# An antibody Fv against a UPF0102 protein

## The starting design

The starting design was an antibody Fv, the paired variable domains of a heavy chain (HC) and a light chain (LC), set against the UPF0102 protein SAMN05216533_2478, or possibly one domain of it.

Target sequence: MNTDQARTDQARTDQARTDQARTNRARSALGRYGETLAARRLAEAGLTVLERNWRCGRTGEIDIVARDGDVLVVCEVKTRRAGVFEHPMAAVSPEKARRLRGLAEHWVHAHGGAPPGGVRIDVVGVLLPRRGAPVVEHVRGVA

Starting design: VH: EVQLQQSGPELVKPGASVKMSCKASGYSITKYAMHWVKQKPGQGLEWIGYIATRFDVIKYNEKFKGKATLTSDKSSSTAYMELSSLTSEDSAVYYCARYGWRDYWGQGTLVTVSA VL: DIVMTQSPATLSVTPGDRVSLSCRASQSVDNNLHWYRQKSHESPRLLIKYANVRASGIPSRFSGSGSGSDFTLSINSVEPEDVGVYYCQNLGQDEGTFGSGTKLEIK

Modelled complex:
Amino acid sequence: MNTDQARTDQARTDQARTDQARTNRARSALGRYGETLAARRLAEAGLTVLERNWRCGRTGEIDIVARDGDVLVVCEVKTRRAGVFEHPMAAVSPEKARRLRGLAEHWVHAHGGAPPGGVRIDVVGVLLPRRGAPVVEHVRGVA
Amino acid sequence: EVQLQQSGPELVKPGASVKMSCKASGYSITKYAMHWVKQKPGQGLEWIGYIATRFDVIKYNEKFKGKATLTSDKSSSTAYMELSSLTSEDSAVYYCARYGWRDYWGQGTLVTVSA
Amino acid sequence: DIVMTQSPATLSVTPGDRVSLSCRASQSVDNNLHWYRQKSHESPRLLIKYANVRASGIPSRFSGSGSGSDFTLSINSVEPEDVGVYYCQNLGQDEGTFGSGTKLEIK
Repeated sequence: MNTDQARTDQARTDQARTDQARTNRARSALGRYGETLAARRLAEAGLTVLERNWRCGRTGEIDIVARDGDVLVVCEVKTRRAGVFEHPMAAVSPEKARRLRGLAEHWVHAHGGAPPGGVRIDVVGVLLPRRGAPVVEHVRGVA
Repeated sequence: EVQLQQSGPELVKPGASVKMSCKASGYSITKYAMHWVKQKPGQGLEWIGYIATRFDVIKYNEKFKGKATLTSDKSSSTAYMELSSLTSEDSAVYYCARYGWRDYWGQGTLVTVSA
Repeated sequence: DIVMTQSPATLSVTPGDRVSLSCRASQSVDNNLHWYRQKSHESPRLLIKYANVRASGIPSRFSGSGSGSDFTLSINSVEPEDVGVYYCQNLGQDEGTFGSGTKLEIK
């Protein structure tokens, strides 16, 4: 590799890492805000938030773990800006439902089993308009 | 009935390593994570980490990374912890535990590091 | 790192007293906070899970309250068998931090 090519390759690599870092921080900030709103909505609905952003090795992350009485709730939060999210739908595909159940099983495994009421998967959709209050939709028992 | 039976006490020299065991009976270690907890004589509890055998996940308290190594053998339903580069600060009772709505704890393994 | 601070360090009481033990987290742990009792020469035993839910087989005189960063374990009528050290624990993402403990003694 000649010196000019090595400098070009290094500069390209550094730029790509910088661009990815900025994108990740922006997504993280939006996601954290949406999760805060979702956690508040869940609490207003009578759920008790137990943990947020739980990672299971390389398998994935649970956005919110909560209790609804004797039911353990694993909640996925979807946050969108206005103009990208035409309506606050909180449906999940069968594939996503299976992934969420796998993450729930990992969490339950680490924390000593499911409570008496079992495990439920919920979704909270958060739409952030340019003006006005956020729109939050909580859908219980998806898939 | 669920029981966690830990290996017997260990007297070891500084710089050596020790590997202790926790055998689960009444259930398979593939059903719950096994947690490990340290307690120095007359002191409080320190969480070391857990091994989730079903999912091949191990989590460590950062303080114990490089000190403790967690493994398991699902065929014998036994979890293991190895402590390396032993010093007097490692002299403690070490518990294995299965957390839950009903928790279960081993009886503890006493490790004494003595020159 | 999350620090779990328990107070008082030691509590001397008379049987029948109502007592409260404090646990404070250095940052919010939501409700992922658990309480244990360790009697002399015994392994710890879970009392309260997720801040306010009694574990299986735990007498109703034990209760927990609080959320976020400030938590309380209450014993509404202390019995002689309640002597021991009480620990709070957060079992979070990268931590399973125990508090320093509160020793409960009978006068």

All structures and effects on binding described here were computed predictions, not measurements. Numbering runs sequentially along each chain and follows no antibody scheme. Binder residues and mutations carry HC or LC, and residues without a prefix belong to the target.

The HC lay over a target helix, Glu105 to His111, and the loop after it, Gly112 to Pro116. HC Ala33 formed a backbone hydrogen bond with His109, HC Phe55 rested on the helix, and HC Trp101 lay against Arg67 and Pro115. The LC ran along the strand region from Thr48 to Arg55, where LC Asn31 and LC Asn32 paired with the backbone of Val49 and Leu50. Each mutant was built on the running best and compared with it.

## LC CDR3 and the target strands

LC Gly92Val was strongly favored by the calculation and became the running best. The valine only grazed Glu51, as the glycine had, so its own contacts did not explain the gain. The new contacts arose in CDR1: LC Asp30 lay against Arg52 and hydrogen-bonded to its backbone, while LC Asn31 met Leu50. Valine allows far fewer backbone conformations than glycine, and it may have steadied CDR3 in a shape that helped seat the neighboring loop.

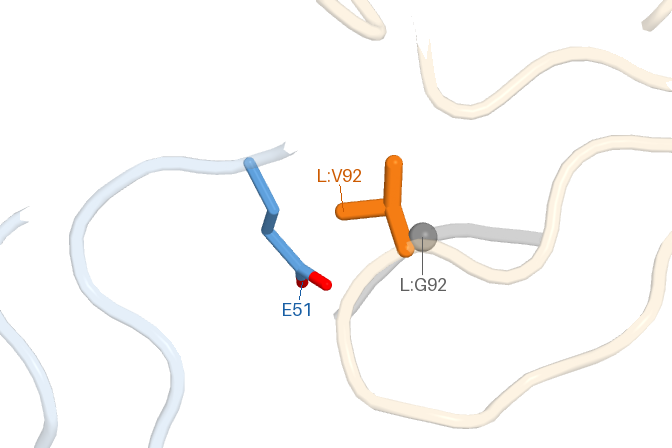
LC Gly92Val near Glu51, with the old side chain in gray, the new one in orange and target residues in blue. Only one of the repeated predictions is pictured each time, with dashes for its possible hydrogen bonds; a bond that most other predictions lack is treated as absent in the text.

The calculation strongly disfavored LC Gln93Glu. The glutamine had hydrogen-bonded to the backbone of Asn53 and Arg55 and rested on Trp54, while its own backbone bonded to Glu51. The mutant could not be placed reliably on the target. Glutamate has nearly the same shape, but it cannot donate hydrogen bonds as an amide does, and its negative charge probably sat poorly near backbone carbonyls and Glu51.

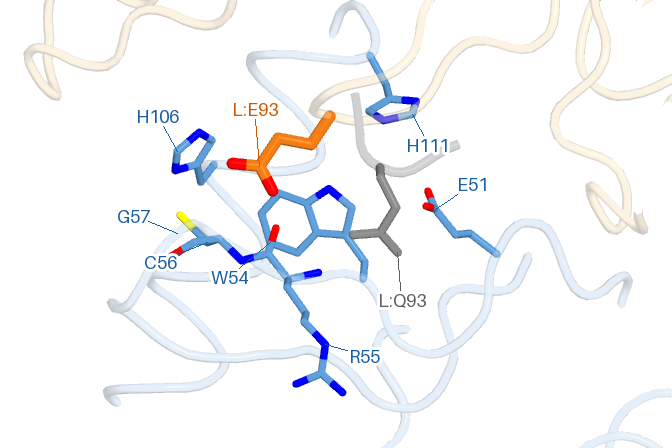
LC Gln93Glu laid onto the earlier design's pose, with target residues including Glu51, Trp54 and Arg55.

LC Asp94Glu was also heavily disfavored. The aspartate had hydrogen-bonded to Trp54 and His111 and fitted against Trp54 and Ala110, linking strand and helix. With glutamate, no dependable arrangement of the complex emerged. Since the charge was unchanged, the extra methylene probably carried the carboxylate past its partners or crowded the site.

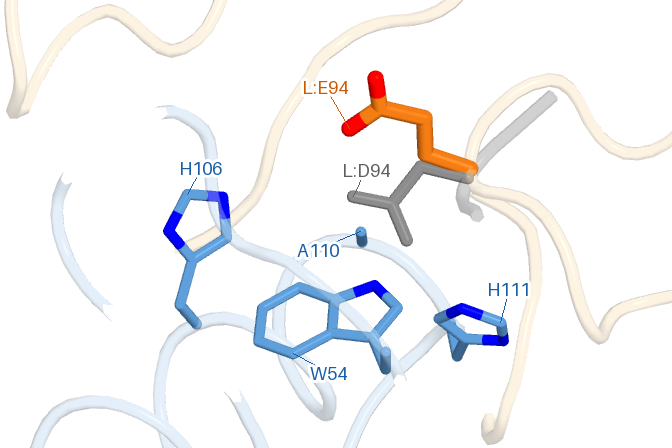
LC Asp94Glu laid onto the earlier design's pose, beside Trp54, His106, Ala110 and His111.

## The CDR1 and CDR3 loops of both chains

HC Tyr32Phe/Tyr99Phe, combined with LC Val92Glu, was strongly disfavored and left the binding mode uncertain. HC Tyr32 had covered Gly112 and Gly113 and bonded to His109 through its backbone, whereas HC Tyr99 had only brushed Ala110 to Gly112. Both lost a hydroxyl, and LC Val92 gave way to an acid close to Glu51. Charge repulsion was a plausible cause, but the three effects could not be separated.

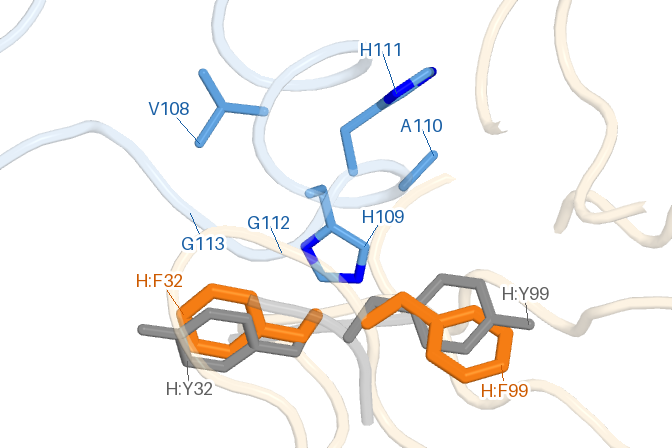
HC Tyr32Phe/Tyr99Phe laid onto the earlier design's pose, with the target stretch from Val108 to Gly113.

For HC Tyr32Gln/His35Phe with LC Asp30Arg, the calculation was again strongly unfavorable, and it found no reliable placement. These mutations removed the ring over Gly112 and Gly113, the imidazole that had bonded to the Ala110 backbone, and the acid that had formed a salt bridge with Arg52. An arginine facing Arg52 would be expected to repel it, although any of the three could have contributed.

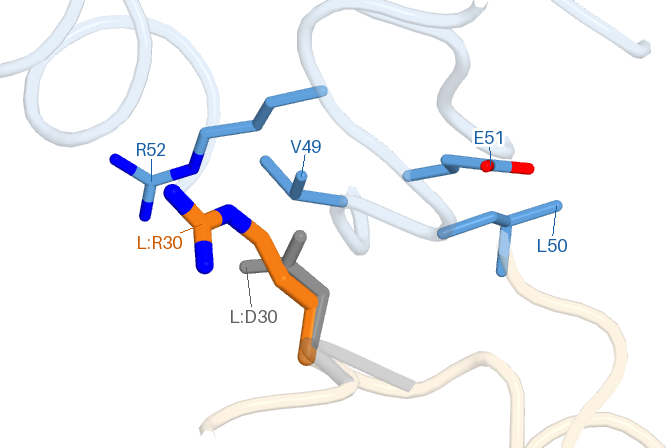
LC Asp30Arg laid onto the earlier design's pose, beside Val49, Leu50, Glu51 and Arg52.

LC Gln93Val was disfavored by a wide margin, with no trustworthy model of the complex. Valine is too short to follow the glutamine along Trp54 and has no polar group to offer the Asn53 and Arg55 backbone. Together with the glutamate result, this suggested that the site needed both reach and a hydrogen-bond donor.

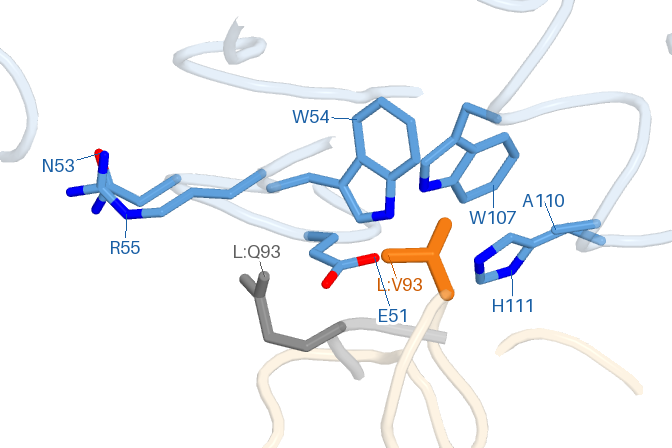
LC Gln93Val laid onto the earlier design's pose, with target residues including Glu51, Asn53, Trp54 and Arg55.

The calculation favored LC Asn31Ser, which joined LC Val92 in the running best. Serine kept the backbone pairing with Val49 but gave up the asparagine's packing on Thr48 and Leu50. Across the interface, HC Arg98 gained packing and a hydrogen bond at the Gly112 backbone, and HC Trp101 paired its backbone with that of His111, while HC Val57 left His106. The smaller side chain may have let the Fv settle closer to the end of the helix.

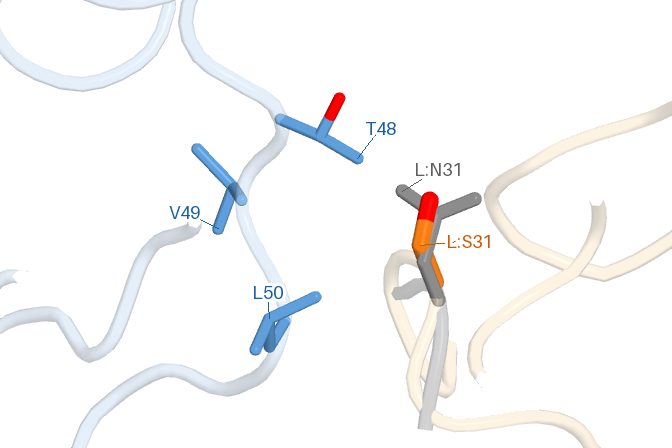
LC Asn31Ser beside Thr48, Val49 and Leu50.

## HC CDR3 and the loop after the helix

HC Trp101His was sharply disfavored by the calculation. The tryptophan had spanned Arg67, Gly113 and Pro115, in addition to its backbone bond with His111, but histidine held no lasting contact with the target. The Fv shifted, HC Tyr32 came off Gly112 and Gly113, and HC Ala33 lost its packing on His109. The smaller, more polar ring apparently could not anchor this side of the interface.

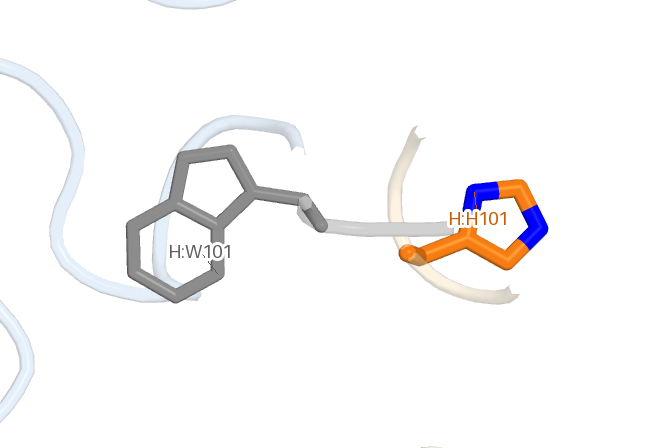
HC Trp101His with the old binder laid onto the new pose, where no target residue was close enough to be drawn.

HC Trp101Phe was disfavored too, though less severely. Phenylalanine merely skimmed Gly112 and Gly113, without the packing on Arg67 and Pro115 or the bond to His111. HC Tyr32 regained a backbone bond to His109, but HC Arg98 lost Gly112 and LC Asp30 lost its packing on Glu51. Aromatic character alone seemed insufficient: the broad indole was probably needed to reach both arginine and proline.

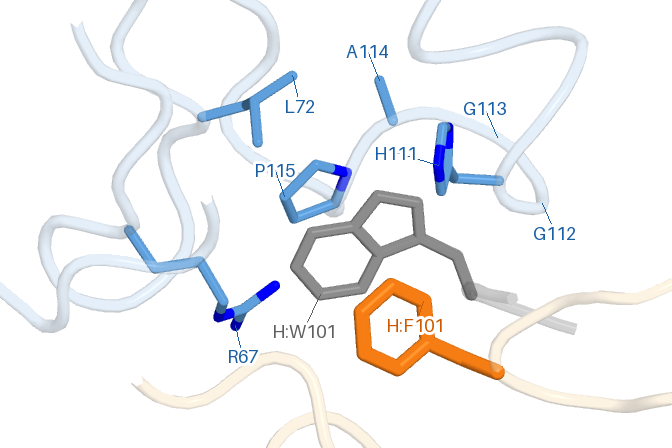
HC Trp101Phe with target residues including Arg67, His111, Gly112, Gly113 and Pro115.

## Around the target helix

HC Phe55Tyr/Tyr99Leu/Arg102Asn was favored by the calculation, and all three mutations passed into the running best. HC Tyr55 still lay on His106 and His109, lost contact with Glu105, and added a hydrogen bond to the His106 backbone, as its new hydroxyl would allow. HC Leu99 kept the tyrosine's backbone bond with Gly112. HC Asn102 lightly touched His111 to Ala114, where the arginine had grazed only Gly112. Packing on His109 also passed from HC Ala33 to HC Tyr32. No single mutation could be credited with the gain.

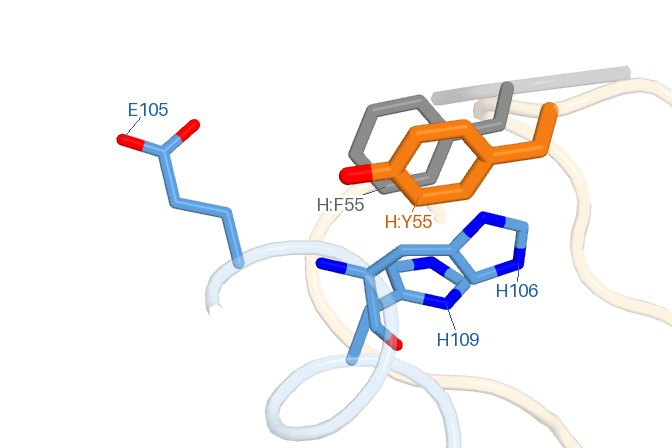
HC Phe55Tyr beside Glu105, His106 and His109.

The calculation disfavored HC Tyr50Ile together with LC Tyr50Asn/Leu91Thr. HC Tyr50 had held no stable contact by this stage, and isoleucine only brushed Ala110. LC Asn50 kept the tyrosine's contact with Leu50 but lost Trp107, and LC Thr91 just grazed Glu51 and His111, where leucine had packed against His111. LC Asp30 also lost its bond to the Arg52 backbone. Thinner nonpolar cover over Trp107 and His111 was a likely cause, though no mutation was tested alone.

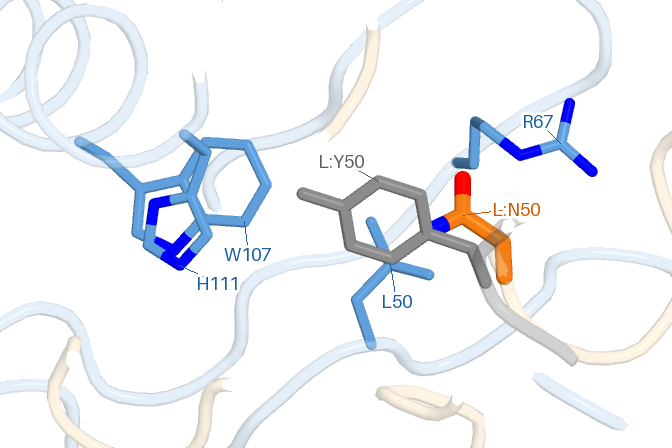
LC Tyr50Asn with Leu50, Arg67, Trp107 and His111.

HC Tyr55Phe/Asn102Phe/Asp103Asn was neither favored nor disfavored, so the running best stood. HC Phe55 stayed on His106 and His109 without the hydrogen bond, HC Phe102 settled against Gly112, and HC position 103 made no persistent contact as either residue. The tyrosine hydroxyl therefore looked dispensable, unless the new packing had offset its loss.

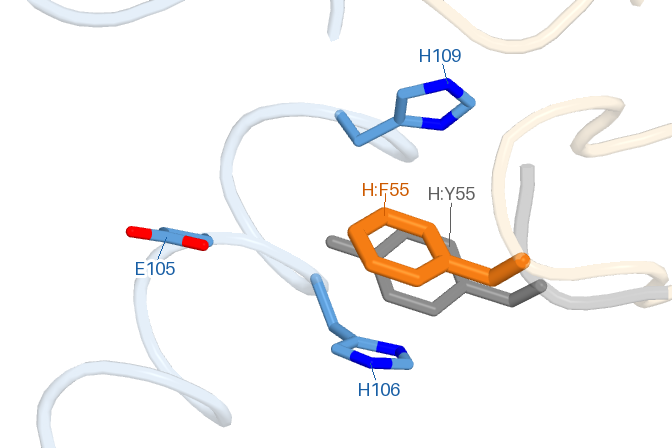
HC Tyr55Phe beside Glu105, His106 and His109.

HC Tyr32Ile left the calculation essentially indifferent and was not kept. Tyrosine had covered His109, Gly112 and Gly113, while isoleucine reached only Gly112. HC Arg98 and HC Trp101 each lost some packing on the glycines, but HC Ala33 returned to His109 and HC Asn102 formed a backbone bond with Gly112. These exchanges seemed to cancel, suggesting that a ring was not essential here.

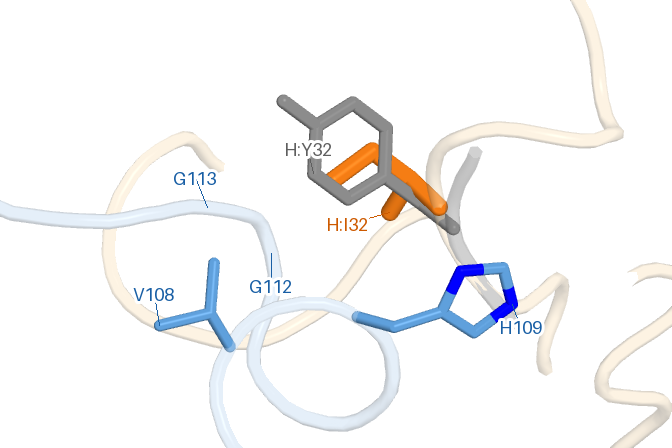
HC Tyr32Ile with Val108, His109, Gly112 and Gly113.

HC Trp101Glu was strongly disfavored by the calculation and produced no credible placement. The indole had by then covered Arg67 and Gly113 to Pro115. Glutamate could in principle pair with Arg67, but it offers little surface to glycine, alanine and proline. As with histidine and phenylalanine, losing the broad ring was the likely cost.

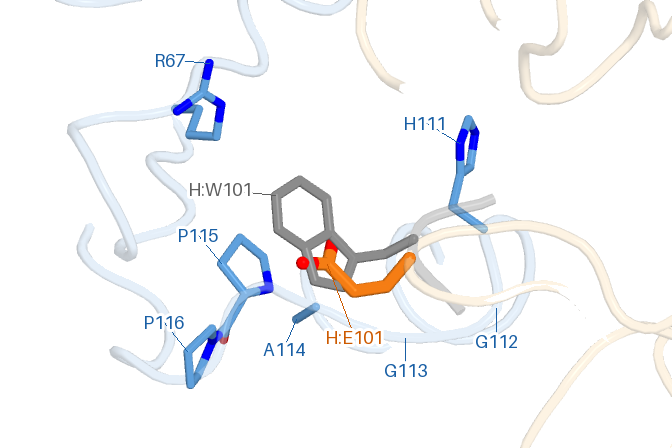
HC Trp101Glu laid onto the earlier design's pose, with Arg67 and the stretch from His111 to Pro116.

## The whole complex

The best design overall carried HC Phe55Tyr/Tyr99Leu/Arg102Asn and LC Asn31Ser/Gly92Val. The calculation strongly favored it over the start and modelled its interface with confidence.

Final design: VH: EVQLQQSGPELVKPGASVKMSCKASGYSITKYAMHWVKQKPGQGLEWIGYIATRYDVIKYNEKFKGKATLTSDKSSSTAYMELSSLTSEDSAVYYCARLGWNDYWGQGTLVTVSA VL: DIVMTQSPATLSVTPGDRVSLSCRASQSVDSNLHWYRQKSHESPRLLIKYANVRASGIPSRFSGSGSGSDFTLSINSVEPEDVGVYYCQNLVQDEGTFGSGTKLEIK

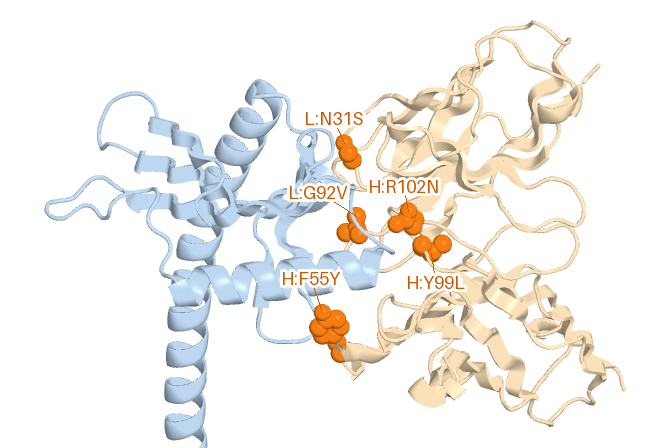
The whole final complex, with the target in pale blue, the binder in pale orange and side chains that differ from the start as orange spheres.

## What the target wants from a binder

The predictions favored a binder that held both the strand region and the end of the helix, with many hydrogen bonds to the target's backbone. The clearest requirements were tryptophan at HC 101 across Arg67 and Pro115, glutamine at LC 93 along Asn53 to Arg55, and a short aspartate at LC 94 beside Trp54. Valine was preferred to glycine at LC 92, and serine to asparagine at LC 31, apparently for their effects on contacts elsewhere.

Evidence from combined mutations was weaker, but it supported an acid at LC 30 facing Arg52, tyrosine at LC 50 against Trp107, and leucine at LC 91 against His111. There seemed to be more freedom at HC 32, which took tyrosine or isoleucine, at HC 55, which took tyrosine or phenylalanine, and at HC 102.

The predictions argued against smaller rings or an acid at HC 101, a longer acid at LC 94, and losing the amide at LC 93. More tentatively, they also argued against placing like charges beside Glu51 or Arg52.